The binder covered a patch of an EthD family reductase from Acetobacteraceae, made up of a largely hydrophobic helical face, loops bearing a lysine and a glutamate, and a short stretch of strand. The binder was a 120-residue nanobody (VHH), numbered sequentially rather than by an antibody scheme. All structures and binding effects here were computed, and would need experiments to confirm them.

Target sequence, possibly one domain of the protein: MFVVSVMYPTEDDTAFDFDYYMKTHIPMVQSLWTAFGVRDIRVLRGTGAPGGGQPAYLAIAHLTFPSASDFEKAVAQHGQEVMGDIPKFTNIKPLLQFSELLT

Starting binder: EVQLVESGGGLVQPGGSLRLSCAASGFTISKYDMAWFRQAPGKEREFVAESWGGVITRYGASVVGRFTMSRDDSKNTVYLQMNSLRAEDTAVYYCAATPAFSSTPEYEYWGQGTLVTVSS

The predicted pose of the binder on its target:
Amino acid sequence: MFVVSVMYPTEDDTAFDFDYYMKTHIPMVQSLWTAFGVRDIRVLRGTGAPGGGQPAYLAIAHLTFPSASDFEKAVAQHGQEVMGDIPKFTNIKPLLQFSELLT
Amino acid sequence: EVQLVESGGGLVQPGGSLRLSCAASGFTISKYDMAWFRQAPGKEREFVAESWGGVITRYGASVVGRFTMSRDDSKNTVYLQMNSLRAEDTAVYYCAATPAFSSTPEYEYWGQGTLVTVSS
């Protein structure tokens, strides 16, 4: 399984609207990308770092796809709608990482 | 060869306007995140504006409401319209580019910069 990790770095003077994210953004992503096999969307709220202090990321989302090709098709068809919704909940530019699910 | 070439810098009075251009070659800007940074003498480089996700533009707090970034994919060029200029806007302005959907916050390609001086 192919995993896309969407990571929102902790930045000074930024906000992240978790209520909108969980009630609106994530359901929209699931609805638009179900046709491309998205599953097991997991959202993490950052709470800290080892030794104390702020977490490196305020939020992380993991999206599981059957393959990289399925993600590419999902982005090609609905990517602008998904990305264009980001300003509704944050001004943070997310970072992306691709991974293989080993479990 | 990847290049970013800034132009349009110069001397301007407070309250004036300038438009900067950044012409890209060796890649197509439609697949890249594009940004403007600036560095005043003796200061760290400061984020100014960023165009990403196809349609999203983000601005630094010190310039929001006064500067507007735009891109013209057909000319492979990005612009920075700077209005209501202040003395503290005096800096070398850099264009930067990195492939879209990066896993790191750093920009890969940088121009040589164009000087903007705001002085009466």
């Amino acid at each position: 399984m192919f995993v896309v990790s969407v990571m929102y770095p902790t930045e000074d003077d930024t906000a992240f609207d978790f209520d909108y994210y969980m009630k609106t953004h994530i359901p929209m992503v699931q609805s638009l990308w179900t046709a491309f096999g998205v599953r097991d969307i997991r959202v993490l709220r950052g709470t800290g770092a080892p030794g104390g202090g702020q977490p490196a990321y305020l939020a992380i989302a993991h999206l599981t796809f059957p393959s990289a090709s399925d993600f590419e098709k999902a982005v090609a068809q609905h990517g602008q709608e998904v990305m264009g919704d980001i300003p509704k909940f944050t001004n943070i530019k997310p970072l992306l990482q691709f991974s293989e699910l080993l479990t | 060869e990847v290049q970013l070439v800034e132009s349009g810098g110069g001397l301007v009075q407070p309250g004036g306007s300038l438009r900067l251009s950044c012409a890209a070659s060796g890649f197509t800007i439609s697949k890249y995140d594009m940004a403007w940074f600036r560095q005043a003498p003796g200061k760290e480089r400061e984020f100014v504006a960023e165009s990403w996700g196809g349609v999203i533009t983000r601005y630094g707090a010190s310039v929001v409401g006064r500067f507007t970034m735009s891109r013209d994919d057909s000319k492979n060029t990005v612009y920075l319209q700077m209005n209501s200029l202040r003395a503290e806007d005096t800096a070398v302005y850099y264009c930067a580019a990195t492939p879209a959907f990066s896993s790191t916050p750093e920009y890969e390609y940088w121009g040589q910069g164009t000087l903007v001086t705001v002085s009466s």

At the start, the binder's Asp33 (CDR1) and Glu50 (CDR2) formed salt bridges with target Lys93. In CDR2, Trp52 and Ile56 lay against the helical face and neighbouring loop, while Arg58 paired with target Glu11 and hydrogen-bonded to the backbone of Asn91. In CDR3, Phe101 met target Val75, Met83 and Leu96, and Ser102 made a backbone hydrogen bond with Leu96. Every mutant was built on, and compared with, the best binder so far, called the baseline.

Trp52→Tyr with Ala100→Glu was predicted to benefit binding. The smaller ring at 52 kept target Lys93 and Pro94 but exchanged Ile86 for Met83. Elsewhere, binder Ile56 picked up Ile86 and Phe101 let go of Met83. Position 100, in CDR3, made no lasting contact as either residue, so the tyrosine was the more visible explanation, though the two were not separated. Both mutations entered the baseline.

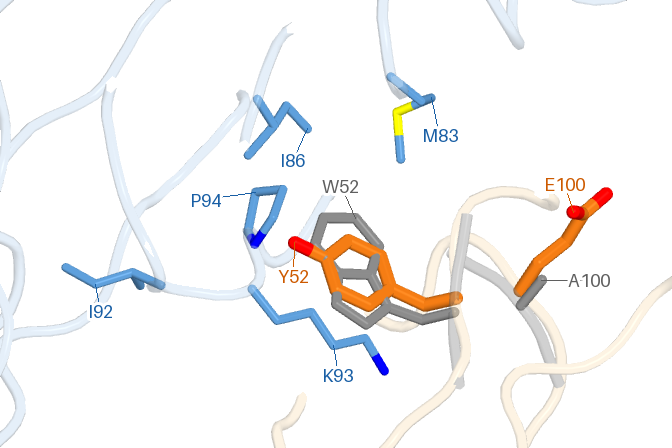
Trp52→Tyr and Ala100→Glu with target Met83, Ile86, Lys93 and Pro94, showing old side chains in gray, new ones in orange and target residues in blue. Only one of the repeated predictions is pictured each time, with dashes for its possible hydrogen bonds; the text follows the consensus of the predictions, so the two can differ.

Gly53→Leu with Phe101→Leu produced much looser predicted binding than the baseline. In CDR2, Leu53 settled against target Met83, which the glycine had only grazed. Leu101 kept Leu96 but no longer reached Val75, and binder Asp33 and Tyr52 lost close contact with Lys93 and Met83, respectively. New hydrogen bonds from binder Ser103 and Tyr107 evidently did not compensate. Losing the broad ring at 101 was one plausible cost.

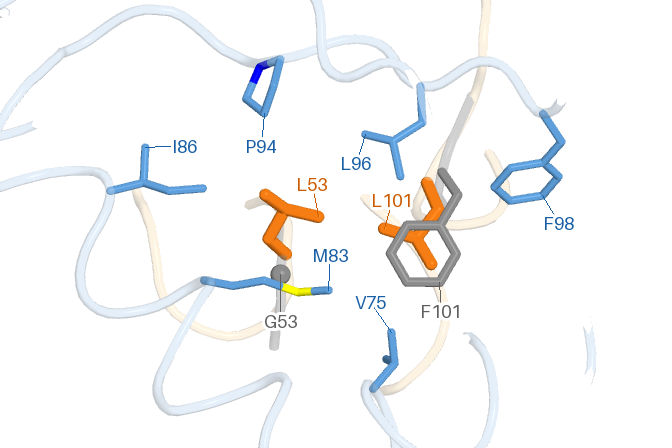
Gly53→Leu and Phe101→Leu with target Val75, Met83, Ile86 and Leu96.

The mutant carrying Tyr52→Trp and Gly53→Phe performed worse than the baseline in the predictions. Trp52 lay against target Ile86, Ile92, Lys93 and Pro94, and Phe53 covered Met83, Ile86 and Pro94, but binder Arg58 lost its hydrogen bond to Asn91. Two large neighbouring rings may have competed for the same surface.

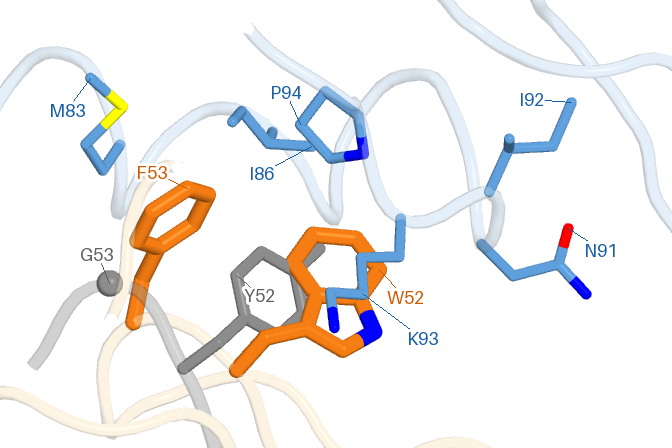
Tyr52→Trp and Gly53→Phe with target Met83, Ile86, Ile92, Lys93 and Pro94.

Swapping in Glu100→Met and Glu108→Gln left an about equally good predicted binder. Neither CDR3 position engaged the target before or after, which probably explained why removing their charges mattered so little. Binder Val55 gained contact with target Met83, while Asp33 sat less snugly against Lys93. The baseline was kept.

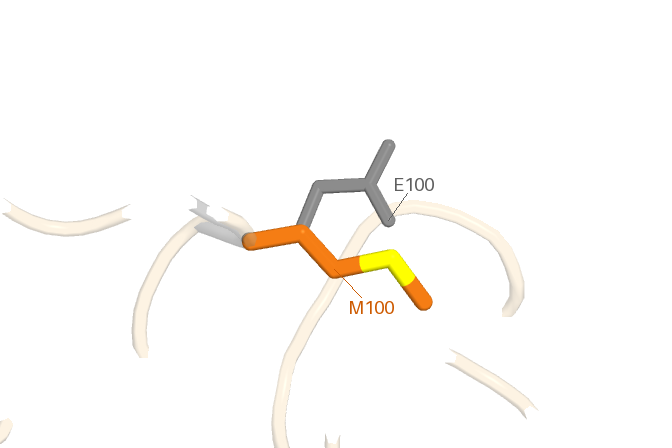
Glu100→Met, with no target residue near enough to be drawn.

Val55→Ile with Ile56→Val helped predicted binding. Together these CDR2 mutations moved a methylene group from one position to its neighbour. Ile55 kept target Gln80 and extended to Gly84, where the absence of a side chain leaves the helix open to approach. Val56 held Met83 and Pro87 but gave up Ile86. The redistributed bulk apparently suited the helical face, and both mutations were carried forward.

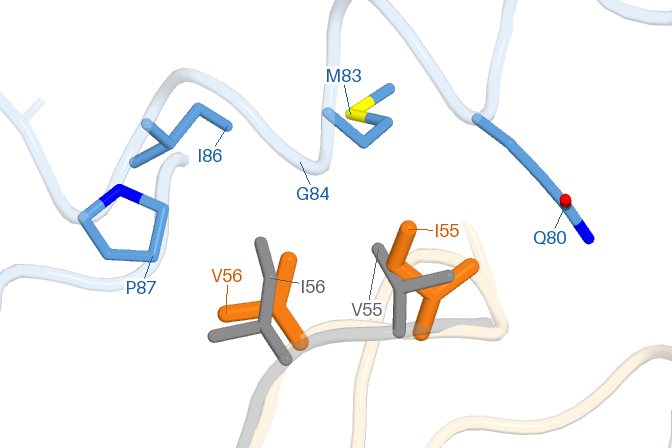
Val55→Ile and Ile56→Val with target Gln80, Met83, Gly84, Ile86 and Pro87.

The binder was next changed by Ser102→Met and Ser103→Val, and a large impairment was predicted. In this baseline both serines made backbone hydrogen bonds with target Leu96. Those bonds disappeared: Met102 only brushed Leu95 and Leu96, Val103 moved against Gln97, and binder Phe101 lost Val75. Although the bonds belonged to the main chain, the larger side chains seemed to shift CDR3 out of alignment with the strand.

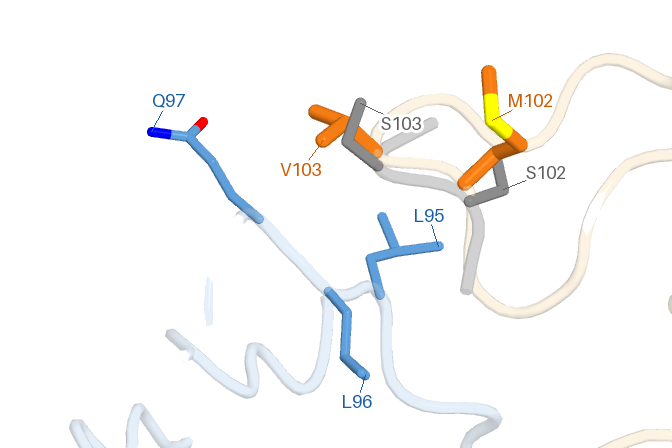
Ser102→Met and Ser103→Val with target Leu95, Leu96 and Gln97.

Applied to the baseline, Arg58→Asp with Ser102→Phe was predicted to be very detrimental. The mutant could not be placed reliably on the target, so its contacts were unknown. On chemical grounds, aspartate put a negative charge where arginine had paired with target Glu11, and phenylalanine added bulk where the binder's backbone met Leu96. Either could have been responsible.

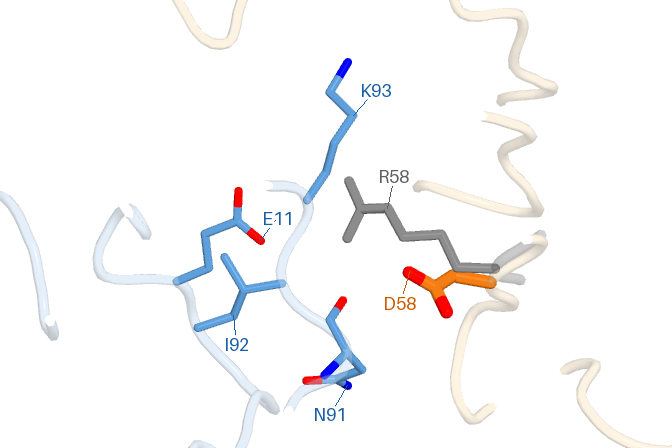
Arg58→Asp with target Glu11, Asn91, Ile92 and Lys93.

Thr104→Val with Pro105→Val gave computed binding equivalent to the baseline's. Both CDR3 positions skimmed target Leu95 before and after, and Val105 also came lightly against Pro9. Similar-sized side chains at the rim probably buried too little surface to matter, and neither mutation was kept.

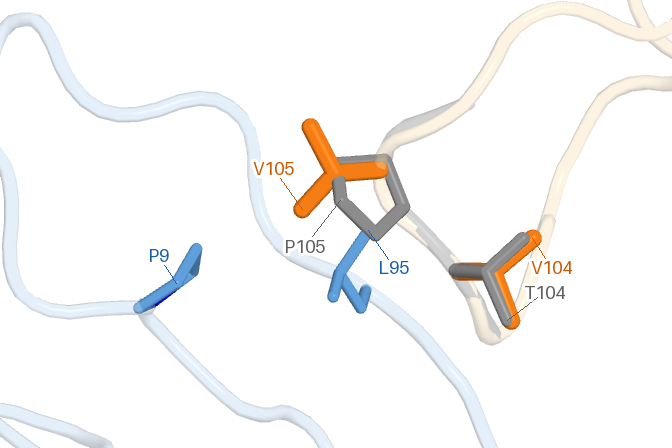
Thr104→Val and Pro105→Val with target Pro9 and Leu95.

The Gly53→Asp, Ser102→Lys form was predicted to perform far worse than the baseline. Asp53 pressed against target Met83, Lys102 preserved the backbone bond to Leu96, and binder Pro105 moved closer to Leu95. The contacts alone did not explain the drop. One possibility was the cost of stripping water from a carboxylate beside a hydrophobic surface, though the lysine could also have contributed.

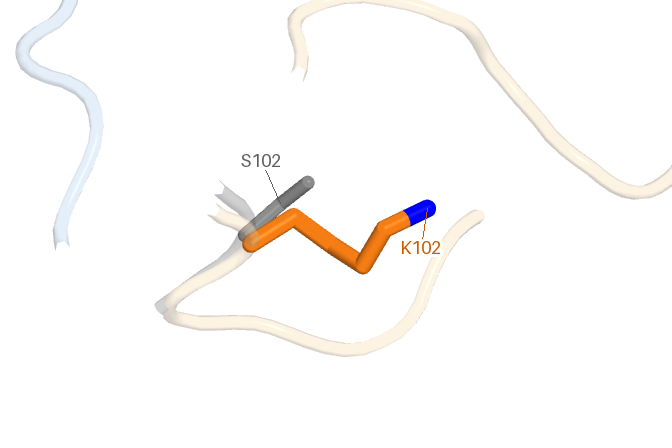
Ser102→Lys, with no target residue close enough to appear.

Introducing Gly53→Phe alone made the binder a stronger predicted partner for the target. Where glycine had hardly reached target Met83, the ring covered Met83, Ile86 and Pro94. Binder Ile55 and Phe101 also closed onto Met83, with Ile55 leaving Gln80. The ring apparently filled a vacant hydrophobic space. Its earlier loss alongside Trp52 suggested that it needed suitable neighbours, although positions 55 and 56 had also changed since then. Phe53 joined the baseline.

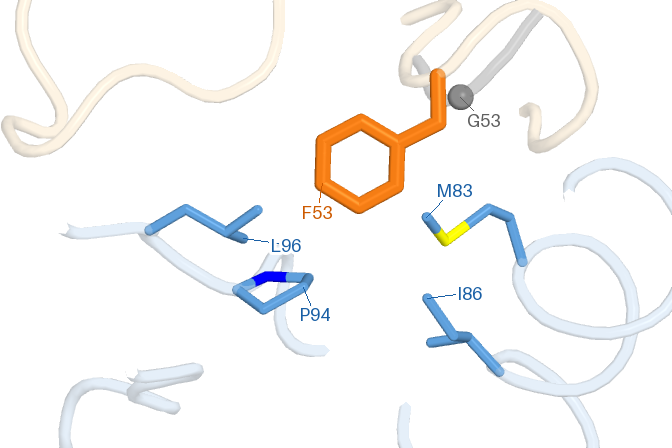
Gly53→Phe with target Met83, Ile86, Pro94 and Leu96.

Asp33→Glu with Thr104→Val greatly hindered predicted binding. Glu33 retained both the salt bridge and the close contact with target Lys93, Val104 still skimmed Leu95, and binder Ile55 regained Gln80, so the contacts offered no clear cause. Because Val104 had been tolerated in an earlier pair, suspicion fell on Glu33, whose extra length may have strained the arrangement around the lysine.

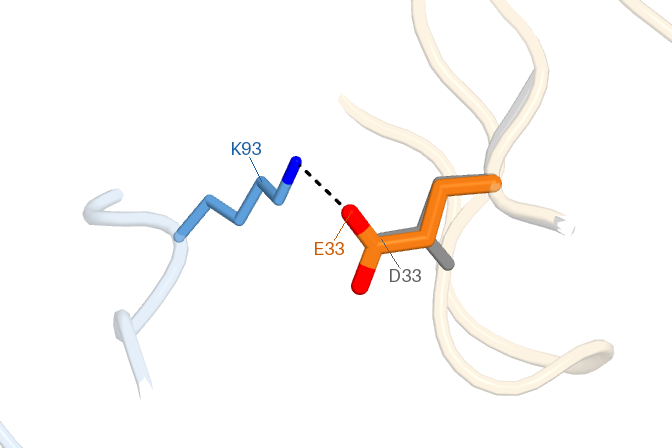
Asp33→Glu with target Lys93.

The next mutations were Phe53→Ala and Arg58→Ile, and the computed result was a severe impairment. Ala53 kept only a faint touch on target Met83 and lost Ile86 and Pro94. Ile58 rested against Asn91 and Lys93 but could form neither the salt bridge to Glu11 nor the hydrogen bond to Asn91. Binder Ile55 slid from Gly84 toward Gly79 and Gln80. Hydrophobic and polar anchors went together, so their shares of the loss were unknown.

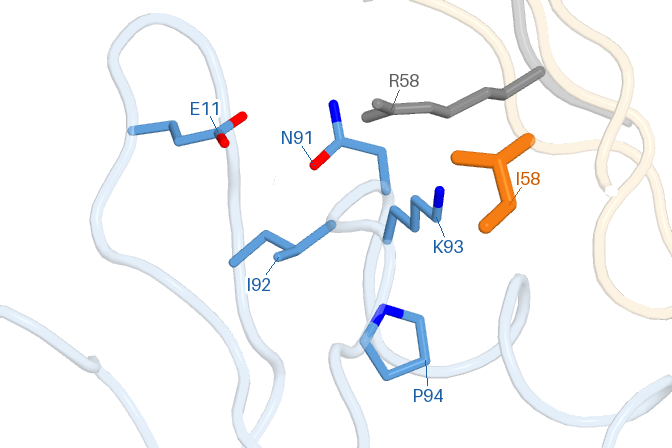
Arg58→Ile with target Glu11, Asn91 and Lys93.

Phe53→His with Ile55→Pro was predicted to do serious harm to binding. The smaller, more polar His53 held target Met83 but not Ile86 or Pro94. Pro55 gave up Met83 and Gly84 and only grazed Gln80. Both mutations uncovered part of the helical face, and proline may also have distorted the CDR2 turn.

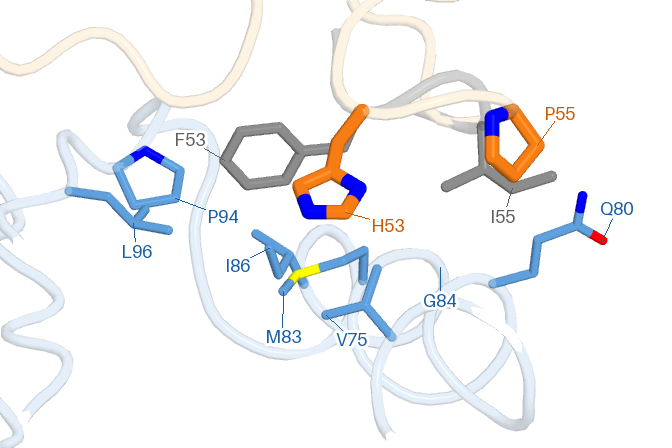
Phe53→His and Ile55→Pro with target Gln80, Met83, Gly84, Ile86 and Pro94.

Glu108→Asp, compared with the baseline, produced much the same predicted binding. The shorter side chain kept its charge and stayed off the target. Binder Phe101 lost contact with target Val75 at no evident cost, a sign that this contact was not essential by itself. The baseline was unchanged.

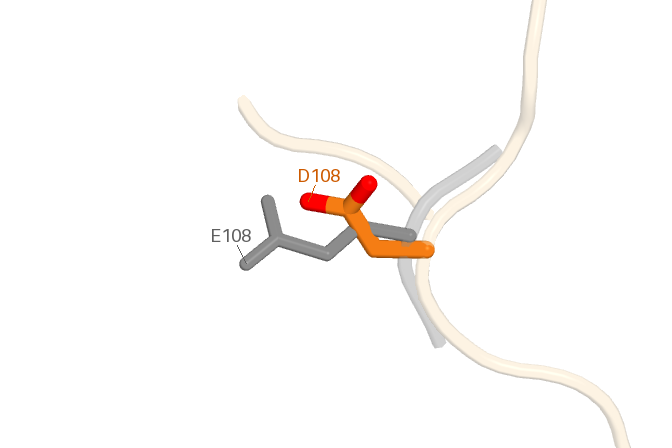
Glu108→Asp, with no target residue within drawing range.

The mutant with Tyr52→Val and Phe53→Met fared far worse than the baseline in the predictions. Val52 kept target Lys93 but lost Pro94, and Met53 kept Met83 but lost Ile86 and Pro94. Binder Ile55 shifted from Gly84 to Gln80. Neither position now covered Pro94, and since proline stacks well against aromatic faces, removing both rings was a likely cause.

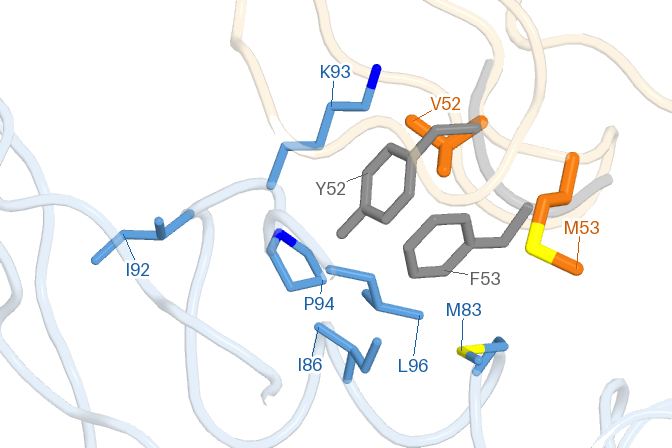
Tyr52→Val and Phe53→Met with target Met83, Ile86, Lys93 and Pro94.

Swapping in Met34→Ile and Glu108→Asp left a stronger predicted binder. Neither position contacted the target, but binder Glu50 and Arg58 drew in against target Lys93, and a hydrogen bond from the backbone of Tyr59 to Asn91 replaced the one from Arg58. Asp108 alone had been neutral on this same baseline, which pointed to Ile34 or to the combination. Residue 34, in CDR1, usually faces the nanobody core, so it may have adjusted the loops from beneath. Both mutations were kept.

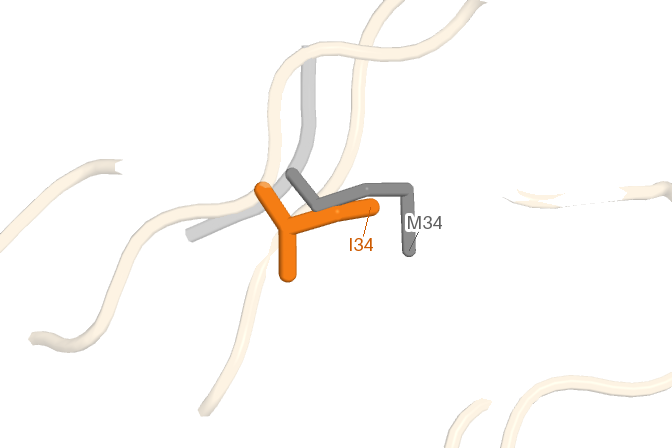
Met34→Ile, with no target residue near enough to be shown.

Phe53→Tyr with Ser103→Arg hindered predicted binding. Tyr53 covered target Met83, Ile86 and Pro94 just as phenylalanine had, while Arg103 traded the serine's light contact with Leu95 and Leu96 for Gln97. The cost could have come from a hydroxyl in hydrophobic surroundings, from bulk beside the strand, or from both.

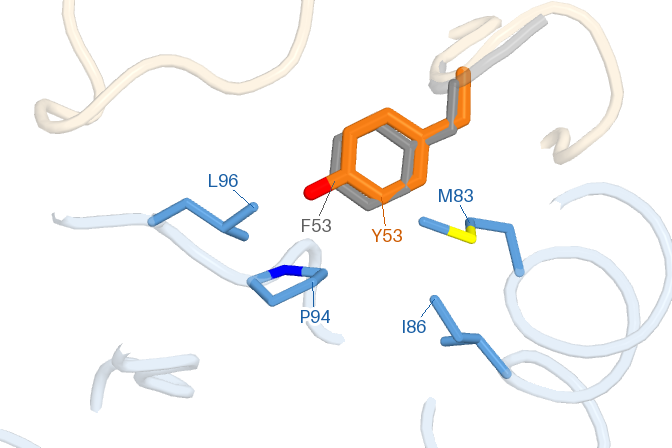
Phe53→Tyr with target Met83, Ile86, Pro94 and Leu96.

The binder was changed by Glu50→Tyr and Pro105→Tyr, with a large predicted impairment. Tyr105 went well beyond the proline's touch on target Leu95, lying against Pro9, Lys93 and Leu95 and hydrogen-bonding to the Lys93 backbone. Tyr50, however, could not form a salt bridge with Lys93, and binder Arg58 lost its own with Glu11. Asp33 also loosened from Lys93, and Ile55 from Met83. The added surface apparently could not make up for the lost charge pairs.

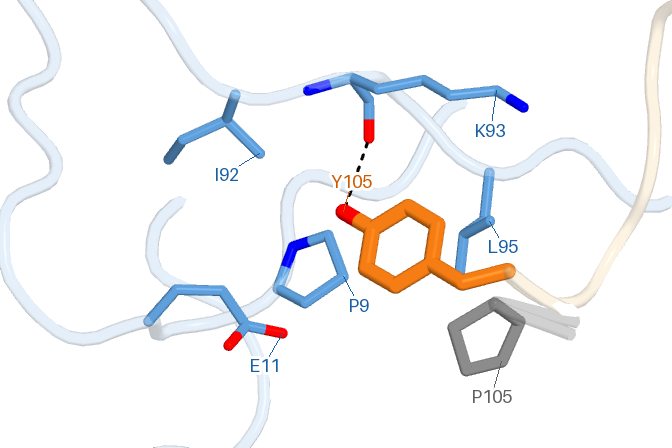
Pro105→Tyr with target Pro9, Glu11, Lys93 and Leu95.

The best design overall carried Met34→Ile, Trp52→Tyr, Gly53→Phe, Val55→Ile, Ile56→Val, Ala100→Glu and Glu108→Asp. It was predicted to bind far better than the starting nanobody, with a confidently modelled interface.

Final binder: EVQLVESGGGLVQPGGSLRLSCAASGFTISKYDIAWFRQAPGKEREFVAESYFGIVTRYGASVVGRFTMSRDDSKNTVYLQMNSLRAEDTAVYYCAATPEFSSTPEYDYWGQGTLVTVSS

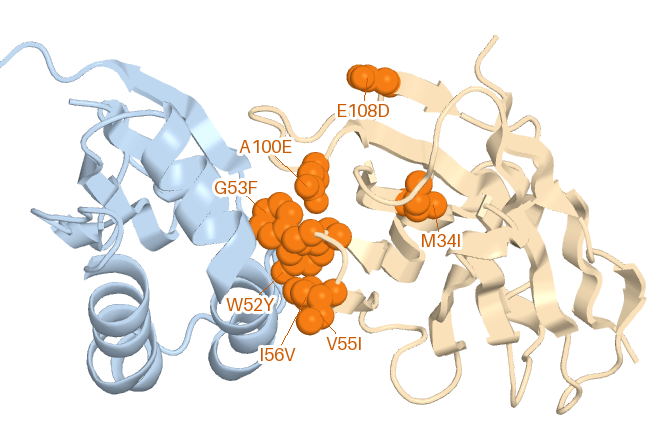
The final complex, with the target in pale blue, the binder in pale orange and side chains that differ from the start as orange spheres.

Taken together, the predictions favored a binder that matched the target's charges and covered the hydrophobic surface beside them. Target Lys93 called for two acids, the short Asp33 and Glu50, while target Glu11 called for the long, positive Arg58, with the Tyr59 backbone bonding to Asn91. Over target Met83, Ile86 and Pro94, the preferred arrangement was Phe53, the one interface gain isolated by a single mutation, next to Tyr52. The branched Ile55 and Val56 covered the helical face from Gln80 to Pro87. At the strand, the predictions favored an aromatic Phe101 against target Val75, Met83 and Leu96, followed by small serines at 102 and 103 that let the backbone pair with Leu96. Away from the contacts, Ile34 appeared useful, while positions 100, 104, 105 and 108 tolerated modest changes.

The features to avoid came from paired mutations and were therefore less certain individually: removing or lengthening the acids around Lys93, replacing Arg58, placing tryptophan beside Phe53, putting small, polar or non-aromatic residues at 53, introducing proline at 55, and enlarging 102 or 103. Extra contacts did not rescue the predicted binding of mutants that gave up salt bridges or backbone pairing.